Antibody replacements against a bacterial MSMEG_0570 family protein

A lysine on a target helix sits at the centre of this site, surrounded by aspartates and aromatic rings from the starting antibody Fv. The target is a bacterial MSMEG_0570 family protein. All structures and outcomes here are computed predictions, untested by experiment.

Target sequence: MPEINFKIQWPDGKQETCYSPSLVVKKYFESGECYTVSDFVARSREALTIASDRVQAKYGFPCSRAIGQLQRIETTAKRYDASSDKQVTFLGFE

Starting design: VH: EVQLQQSGADLVKPGASVKLSCTASGFSIYANDVHWVKQRPEQGLEWIGRIYLRIRRTKYDPKFQGKATITTDTSSNTAYLQLSSLTSEDTAVYYCASDSDDDSFHLAYWGQGTSVTVSS VL: DIQMTQSPASLSASVGETVTITCRASGNIGNDLAWYQQKQGKSPQLLVYSASYLLDGVPSRFSGSGSGTQYSLKINSLQPEDFGSYYCQHGTIGADTFGGGTKLEIK

Predicted structure:
Amino acid sequence: MPEINFKIQWPDGKQETCYSPSLVVKKYFESGECYTVSDFVARSREALTIASDRVQAKYGFPCSRAIGQLQRIETTAKRYDASSDKQVTFLGFE
Amino acid sequence: EVQLQQSGADLVKPGASVKLSCTASGFSIYANDVHWVKQRPEQGLEWIGRIYLRIRRTKYDPKFQGKATITTDTSSNTAYLQLSSLTSEDTAVYYCASDSDDDSFHLAYWGQGTSVTVSS
Amino acid sequence: DIQMTQSPASLSASVGETVTITCRASGNIGNDLAWYQQKQGKSPQLLVYSASYLLDGVPSRFSGSGSGTQYSLKINSLQPEDFGSYYCQHGTIGADTFGGGTKLEIK
């Protein structure tokens, strides 16, 4: 199963390289697009949950890296109010 | 176990419309992309468009905007391709195809194809 | 949008030969490329995804390679069942496009 990294920029300018064990994340993001923090989290949760489910279907247990990646995204997102219009920039896939 | 079963061949007149069906078994059309592909006689493959219900996204190749409409009925696990204002250029075999659970951007499953013939 | 240029358009080869089919993208596609085989009168069948991953059940004499804008499908030790048409495809959320195809005929 191919895996992939993706790079984002949080509203404060910090960049993060994120991990997915599945290419399904490519269905959820376009390079150069901006997403509100809440929208980015919602898309990330769906994509990384599917990615972990695919690992579980193939190997018999969930992907701890995908779950950990989602937890990091959710933790960082808590720095911003749910109603905020601040945006994450999706920089691309690596 | 995974199958895409397409509707039977159609002979139609110019100016009419046709609606082709593609019923999935062994997977859910909600969880995977469904694509439509055209192949004219002795010609290559042309991508028409896709639908991904999970994020409510439908995309068409610009050549097929206004010609093709992709819809679904999740209760019957069926995708549809409607072709409007038919001309002789629409005479082709039409395939539905779907991606694999292993990777989101390759067409692992193909229907048997539906032949559409447009003649006066 | 990305355009795919596939070459050659047709190819004749003998059983046991090695053949290579190429696909060039108009921009970097980041290994978002698949290869399909279509035997006459049949639906296409996936061979290779993500440029280099063989689908389970595909013979190991098939291999995909490439990066950036240049991609290849190689068939080692050509067998009679390998003749037919071959297509590359680039597929993302933003673009889906087939190459023009390569008809592989046995000499």

Antibody residues carry the label VH or VL, and unlabelled residues belong to the target. Numbering runs sequentially along each chain, without an antibody numbering scheme. Each trial is made from and compared with the baseline, the best design so far.

1. Will the target be bound less tightly with threonine in place of VH Ser100 and glycine in place of VH Asp101? Result: No, predicted binding is about equal, and the baseline stays. In CDR-H3, threonine gives up only a glancing contact with Arg54. Glycine keeps the hydrogen bond to Arg54, which comes from the antibody backbone and needs no side chain.

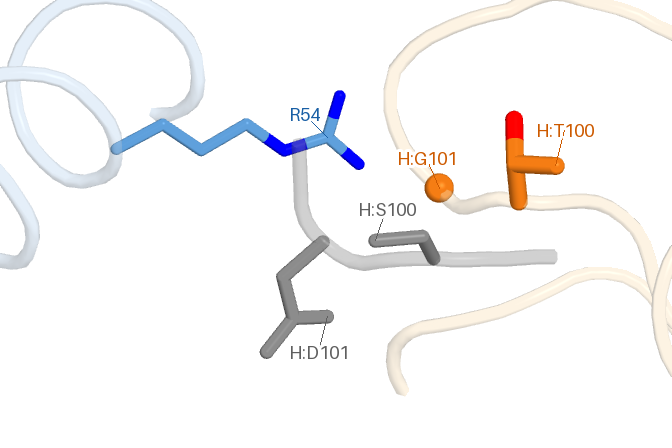
VH Thr100 and VH Gly101 near Arg54, with old side chains gray, new ones orange and target residues blue. Here and below, any dashes link polar atoms that lie close in one sampled model; the text follows the consensus of the predictions, so the two can differ.

2. Can I order leucine in place of both VH Arg57 and VL Ile93 without losing binding? Result: Yes, predicted binding holds steady, though neither replacement is kept. CDR-H2 loses the arginine's salt bridge to Glu30 and the hydrogen bond from VH Tyr52 to Tyr28. New packing may compensate: VL Leu93 leaves Glu30 for Tyr28 and Phe29, and VH Arg54 also reaches Tyr28.

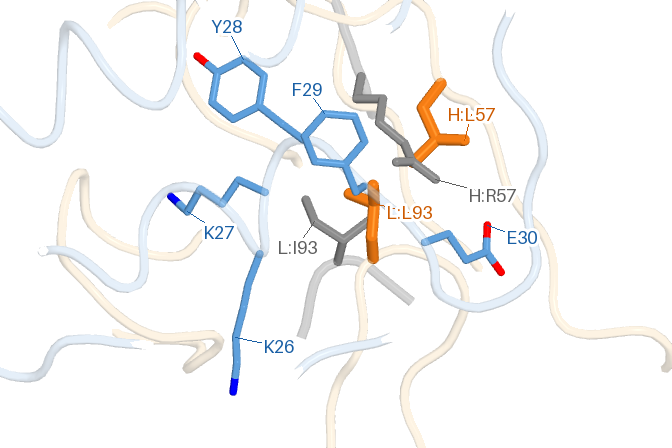
VL Leu93 and VH Leu57 with Lys27, Tyr28, Phe29 and Glu30.

3. Is binding damaged by glutamate in place of VH Asp102, glutamine in place of VH Asp103, leucine in place of VH Phe105 and serine in place of VL Asp32? Result: It is; predicted binding suffers, and the baseline stays. The old residues pack against Leu23, Lys26 and Lys27, and VL Asp32 in CDR-L1 forms a salt bridge with Lys26 that serine cannot make. The variant cannot be placed reliably, so its contacts are unknown.

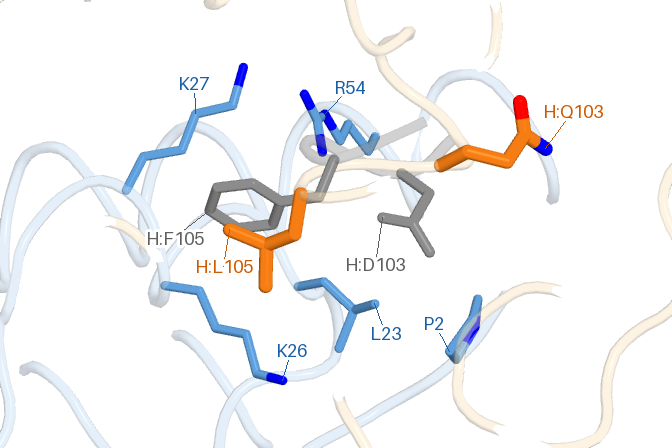
VH Leu105 and VH Gln103 with Leu23, Lys26 and Lys27.

4. In which direction is binding pushed by leucine in place of VH Ile55, isoleucine in place of VH Phe105, lysine in place of VL Gly30 and histidine in place of VL Ile93? Result: Upward in the prediction, and all four enter the baseline. VH Leu55 still rests on Tyr28, while VH Ile105 shifts its packing from Lys26 and Lys27 to Leu23 and Lys26. VL His93 covers both lysines, VL Lys30 adds a hydrogen bond to the Phe93 backbone, and VH Arg50 gains a salt bridge to Glu30. No single replacement can take the credit.

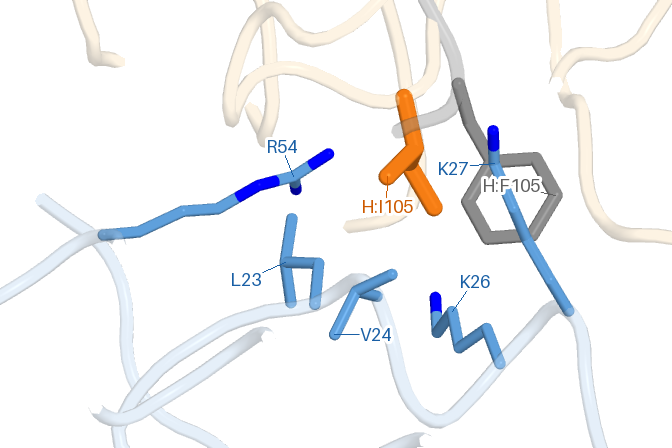
VH Ile105 with Leu23, Lys26 and Lys27.

5. What happens to the interaction with tyrosine in place of VH Asn32, glutamate in place of VL Asp32, phenylalanine in place of VL Tyr53 and serine in place of VL Thr92? Result: It is predicted to loosen greatly, so the baseline stands. No dependable structure emerges. Glutamate keeps the charge but may be too long for the Lys26 salt bridge, although the other replacements could also be responsible.

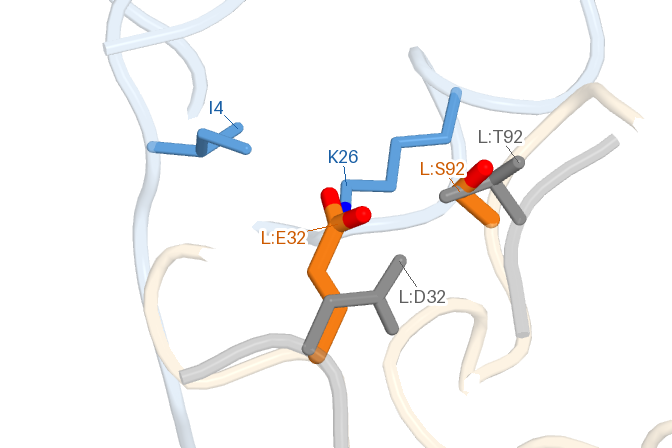
VL Glu32 and VL Ser92, laid onto the baseline pose, with Ile4 and Lys26.

6. Is it harmful or helpful to put tyrosine in place of VH Arg50, leucine in place of VH Arg54, serine in place of VH Asp103 and leucine in place of VL Gly94? Result: Very harmful to the modelled complex, and none is kept. The variant's position is uncertain. Removing both CDR-H2 arginines forfeits salt bridges to Glu30 and Glu46, a plausible part of the cost.

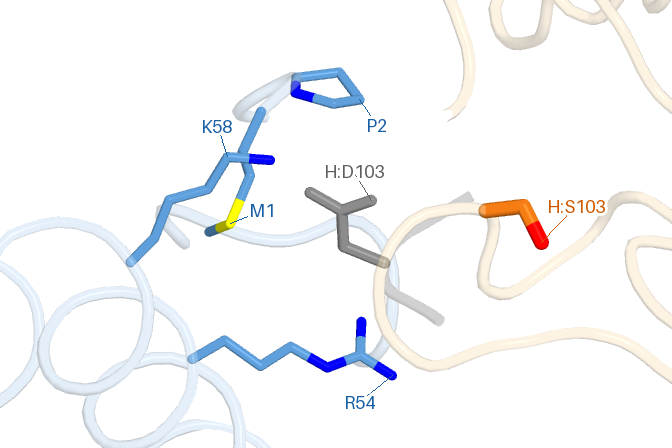
VH Ser103 with Met1, Pro2, Arg54 and Lys58.

7. Will the target be bound less tightly with histidine in place of VH Arg57 and glutamate in place of VH Asp103? Result: Yes, less tightly by prediction, and the baseline stays. Histidine only brushes Glu30, whereas arginine pairs with both Glu30 and Glu33. Glutamate keeps the Met1 contact and reaches Lys58, but that new salt bridge does not make the pair an improvement.

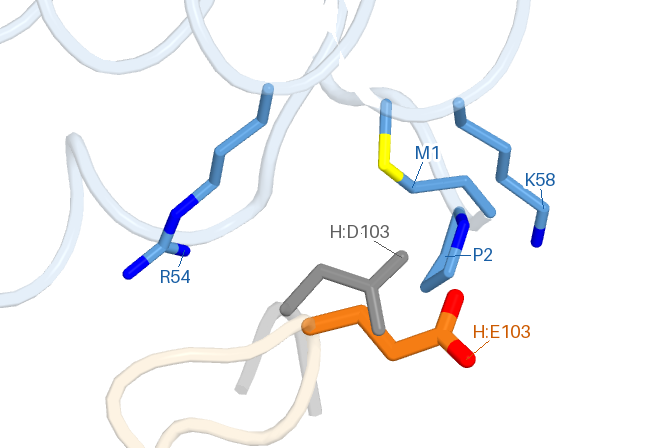
VH Glu103 with Met1 and Lys58.

8. Can I order proline in place of VH Asp33 and glutamine in place of VL Asp32 without losing binding? Result: No, predicted binding drops sharply, and both are discarded. The modelling settles on no clear arrangement. Neutral glutamine cannot preserve the Lys26 salt bridge, and proline may distort CDR-H1 beside Lys27.

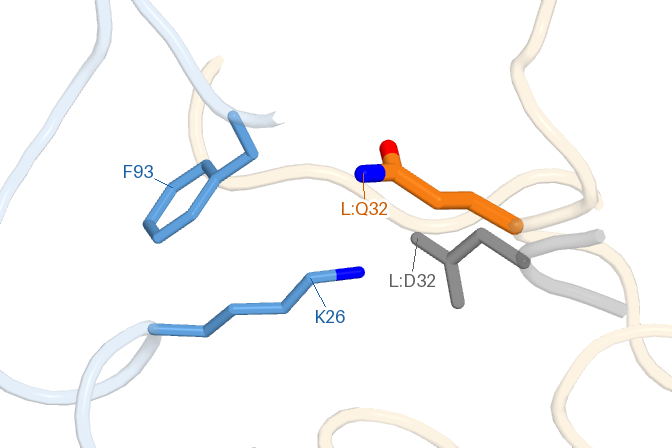
VL Gln32 with Lys26 and Phe93.

9. Is binding damaged by isoleucine in place of VH Arg50 and phenylalanine in place of VL Tyr53? Result: It isn't; computed binding is stable, and the baseline is unchanged. Phenylalanine in CDR-L2 still lies against Pro2, suggesting that the hydroxyl is dispensable. The arginine's salt bridge to Glu30 and the hydrogen bond from VH Tyr52 to Tyr28 disappear, perhaps offset by VH Arg57 no longer sitting close to Arg43.

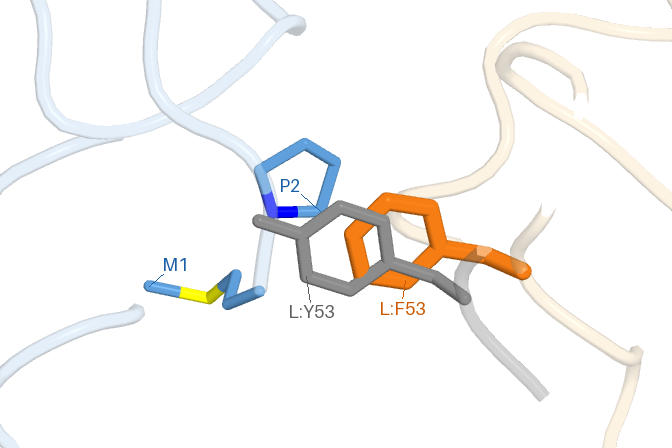
VL Phe53 with Met1 and Pro2.

10. In which direction is binding pushed by lysine in place of VH Arg57, leucine in place of VH Asp102, phenylalanine in place of VH Ile105 and alanine in place of VL His93? Result: Downward in the prediction, so the baseline stands. Alanine merely grazes the lysines that histidine covers, phenylalanine trades Leu23 for Lys27, and VH Arg50 loses Glu30. These changes may outweigh the leucine's packing on Met1 and a salt bridge gained between VH Asp33 and Lys27.

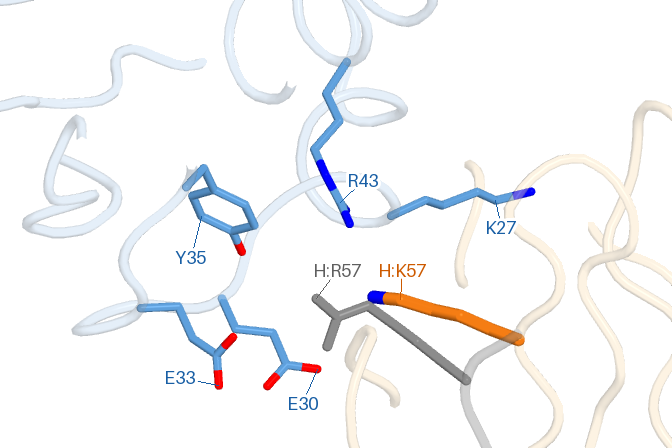
VH Lys57 with Glu30, Glu33 and Arg43.

11. What do glycine in place of VH Asp99 and glutamate in place of VH Asp101 do to the interaction? Result: They loosen it greatly in the model, and neither is kept. No trustworthy pose is available, but glycine necessarily removes a salt bridge to Lys27. That seems the likelier cause, since VH Asp101 bonds to Arg54 through its backbone.

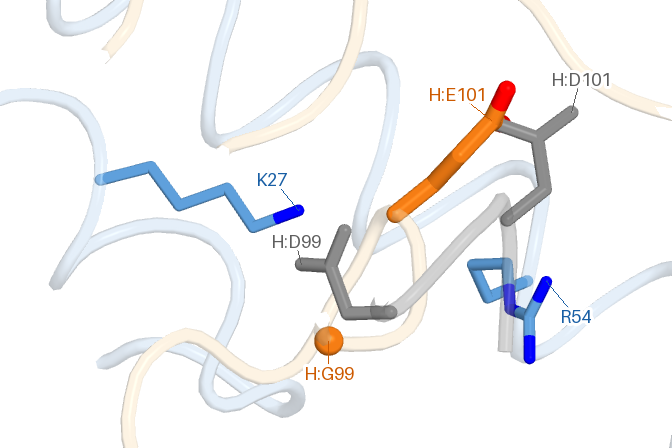
VH Gly99 and VH Glu101 with Lys27 and Arg54.

12. Are proline in place of VH Arg50 and lysine in place of VL Thr92 harmful or helpful? Result: Very harmful by prediction, and the baseline stays. The new contacts cannot be assigned. Losing the Glu30 salt bridge is tolerated in trial 9, so backbone strain from proline or added positive charge near the target's lysines is a better guess.

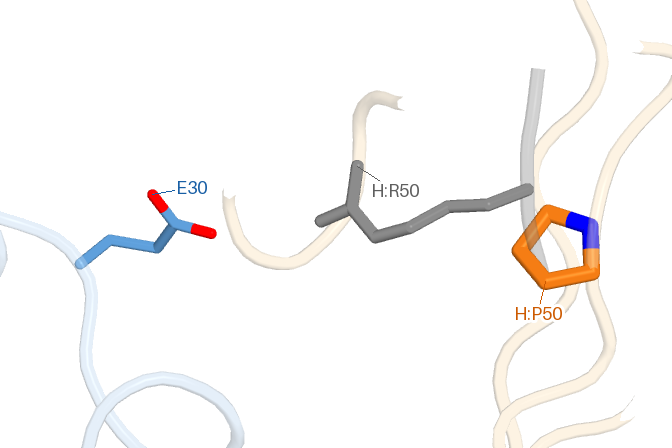
VH Pro50 with Glu30.

13. Will the target be bound less tightly with tyrosine in place of VL Asp32 and aspartate in place of VL His93? Result: Yes, predicted binding is far weaker, and both are dropped. No reliable complex forms in the model. Tyrosine removes the charged partner of Lys26, and an aspartate in CDR-L3, replacing a ring that packs on both lysines, apparently cannot stand in.

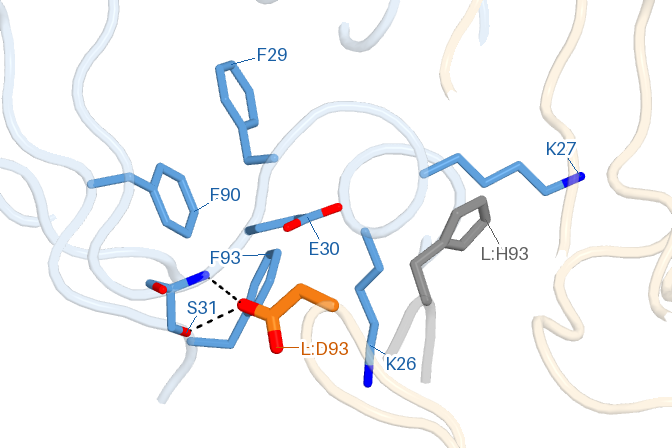
VL Asp93 with Lys26, Lys27, Phe29 and Glu30.

14. Can I order glutamate in place of VH Asp101 and methionine in place of VL Tyr49 without losing binding? Result: Yes, binding is expected to hold steady, and the baseline stays. The backbone bond to Arg54 survives, and methionine maintains the framework's contact with Pro2. Tolerance of this glutamate points to the loss of VH Asp99 as the problem in trial 11.

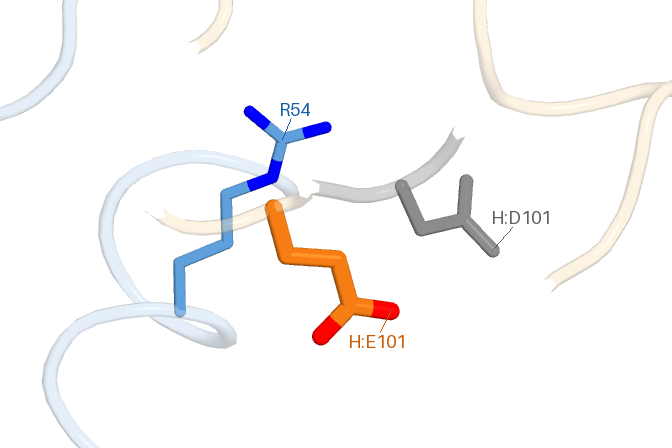
VH Glu101 with Arg54.

15. Is binding damaged by phenylalanine in place of VH Leu55, glutamate in place of VL Asp32, proline in place of VL Ser50 and leucine in place of VL Tyr53? Result: It is; predicted binding suffers badly, and none is kept. The replacements involve packing on Tyr28, two contacts with Pro2 and the Lys26 salt bridge. Without a credible pose the cause stays open, though VL Glu32 also appears in trial 5.

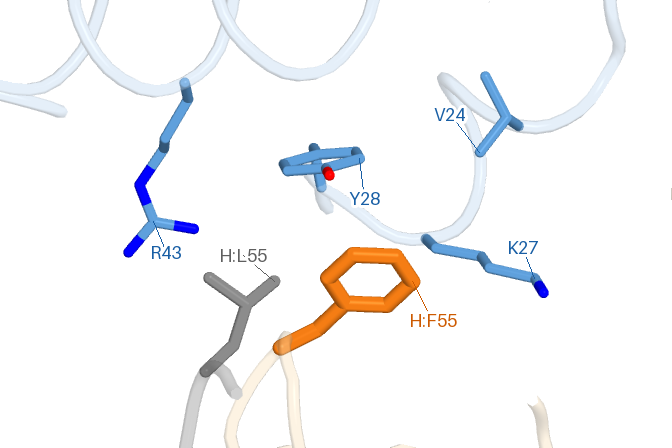
VH Phe55 with Val24, Lys27, Tyr28 and Arg43.

16. In which direction do aspartate in place of VH Arg57 and serine in place of VL Thr92 push binding? Result: Upward in the prediction, and both join the baseline. Aspartate ends a like-charge approach to Arg43, but gives up two salt bridges and sits near the similarly negative Glu30, which VH Arg50 also releases. Serine just grazes Lys26. Meanwhile Lys27 gains packing from VH Ile105 and a hydrogen bond to its backbone from VL His93. These mixed changes do not clearly explain the gain.

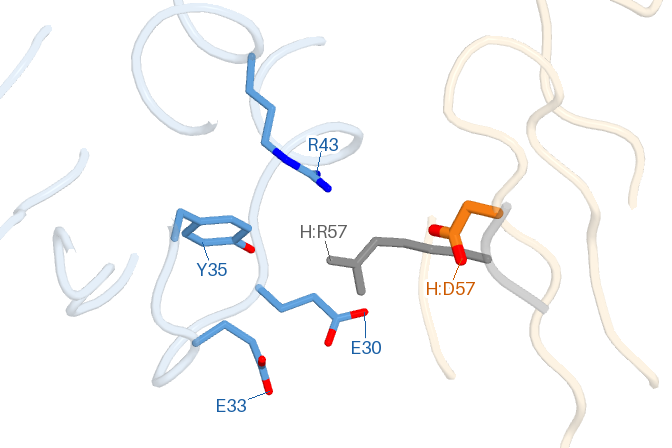
VH Asp57 with Glu30, Glu33 and Arg43.

17. What do serine in place of VH Asp99 and leucine in place of VL Tyr49 do to the interaction? Result: They are predicted to loosen it greatly, so the baseline stands. Serine reduces the Lys27 salt bridge to a hydrogen bond. Leucine keeps Pro2 but loses Leu23, while VL Tyr53 takes over Met1 from VH Asp103. Together with trial 11, this suggests that Lys27 needs a charged partner here.

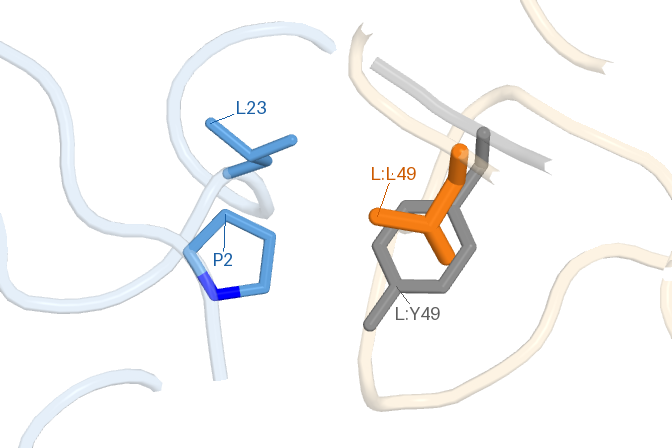
VL Leu49 with Pro2 and Leu23.

18. Are aspartate in place of VH Ala31 and tyrosine in place of VH Asn32 harmful or helpful? Result: Very helpful to the modelled complex, and both enter the baseline. These CDR-H1 residues newly skim Arg54, and tyrosine retains a faint contact with Lys27. The larger change is in CDR-H3, where VH Asp102 now packs against Arg54 and forms a salt bridge with it, so the benefit may be indirect.

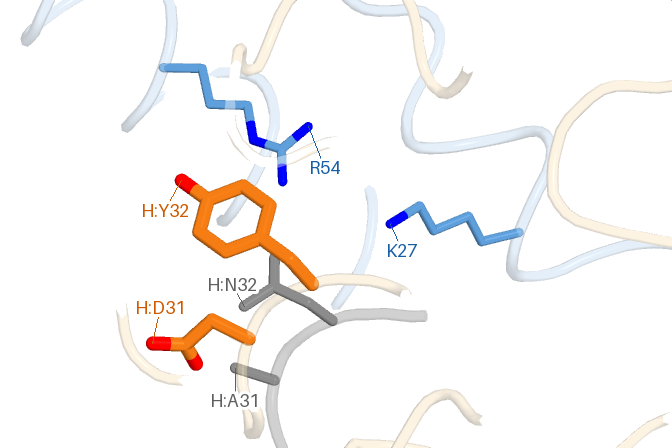
VH Asp31 and VH Tyr32 with Lys27 and Arg54.

The best design combines the replacements of trials 4, 16 and 18, and is predicted to bind far better than the start, with a confidently modelled interface.

Final design: VH: EVQLQQSGADLVKPGASVKLSCTASGFSIYDYDVHWVKQRPEQGLEWIGRIYLRLRDTKYDPKFQGKATITTDTSSNTAYLQLSSLTSEDTAVYYCASDSDDDSIHLAYWGQGTSVTVSS VL: DIQMTQSPASLSASVGETVTITCRASGNIKNDLAWYQQKQGKSPQLLVYSASYLLDGVPSRFSGSGSGTQYSLKINSLQPEDFGSYYCQHGSHGADTFGGGTKLEIK

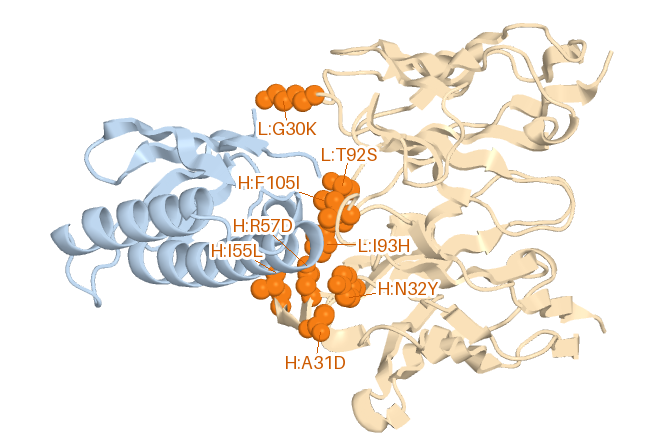
The final complex, with the target pale blue, the antibody pale orange and side chains that differ from the start as orange spheres.

What does this target want from a binder? The predictions favor acidic partners for its basic residues, above all VL Asp32 for Lys26 and VH Asp99 for Lys27. Every variant that replaces either fares worse, although always alongside other replacements. VH Asp33 also pairs with Lys27, VH Asp102 with Arg54 and VH Asp103 with Lys58, while VH Arg54 meets Glu46.

Around these charges, the predictions favor rings and nonpolar side chains: VH Tyr52 and VH Leu55 on Tyr28, VH Ile105 across Leu23, Lys26 and Lys27, VL His93 on Lys27, and VL Tyr49 and VL Tyr53 on Pro2. They also favor VH Asp31 with VH Tyr32 near Arg54. VH position 101 tolerates varied side chains, and salt bridges to Glu30 appear optional. The changes to avoid are neutralizing the two key aspartates and, less certainly, lengthening VL Asp32 or introducing proline at the interface.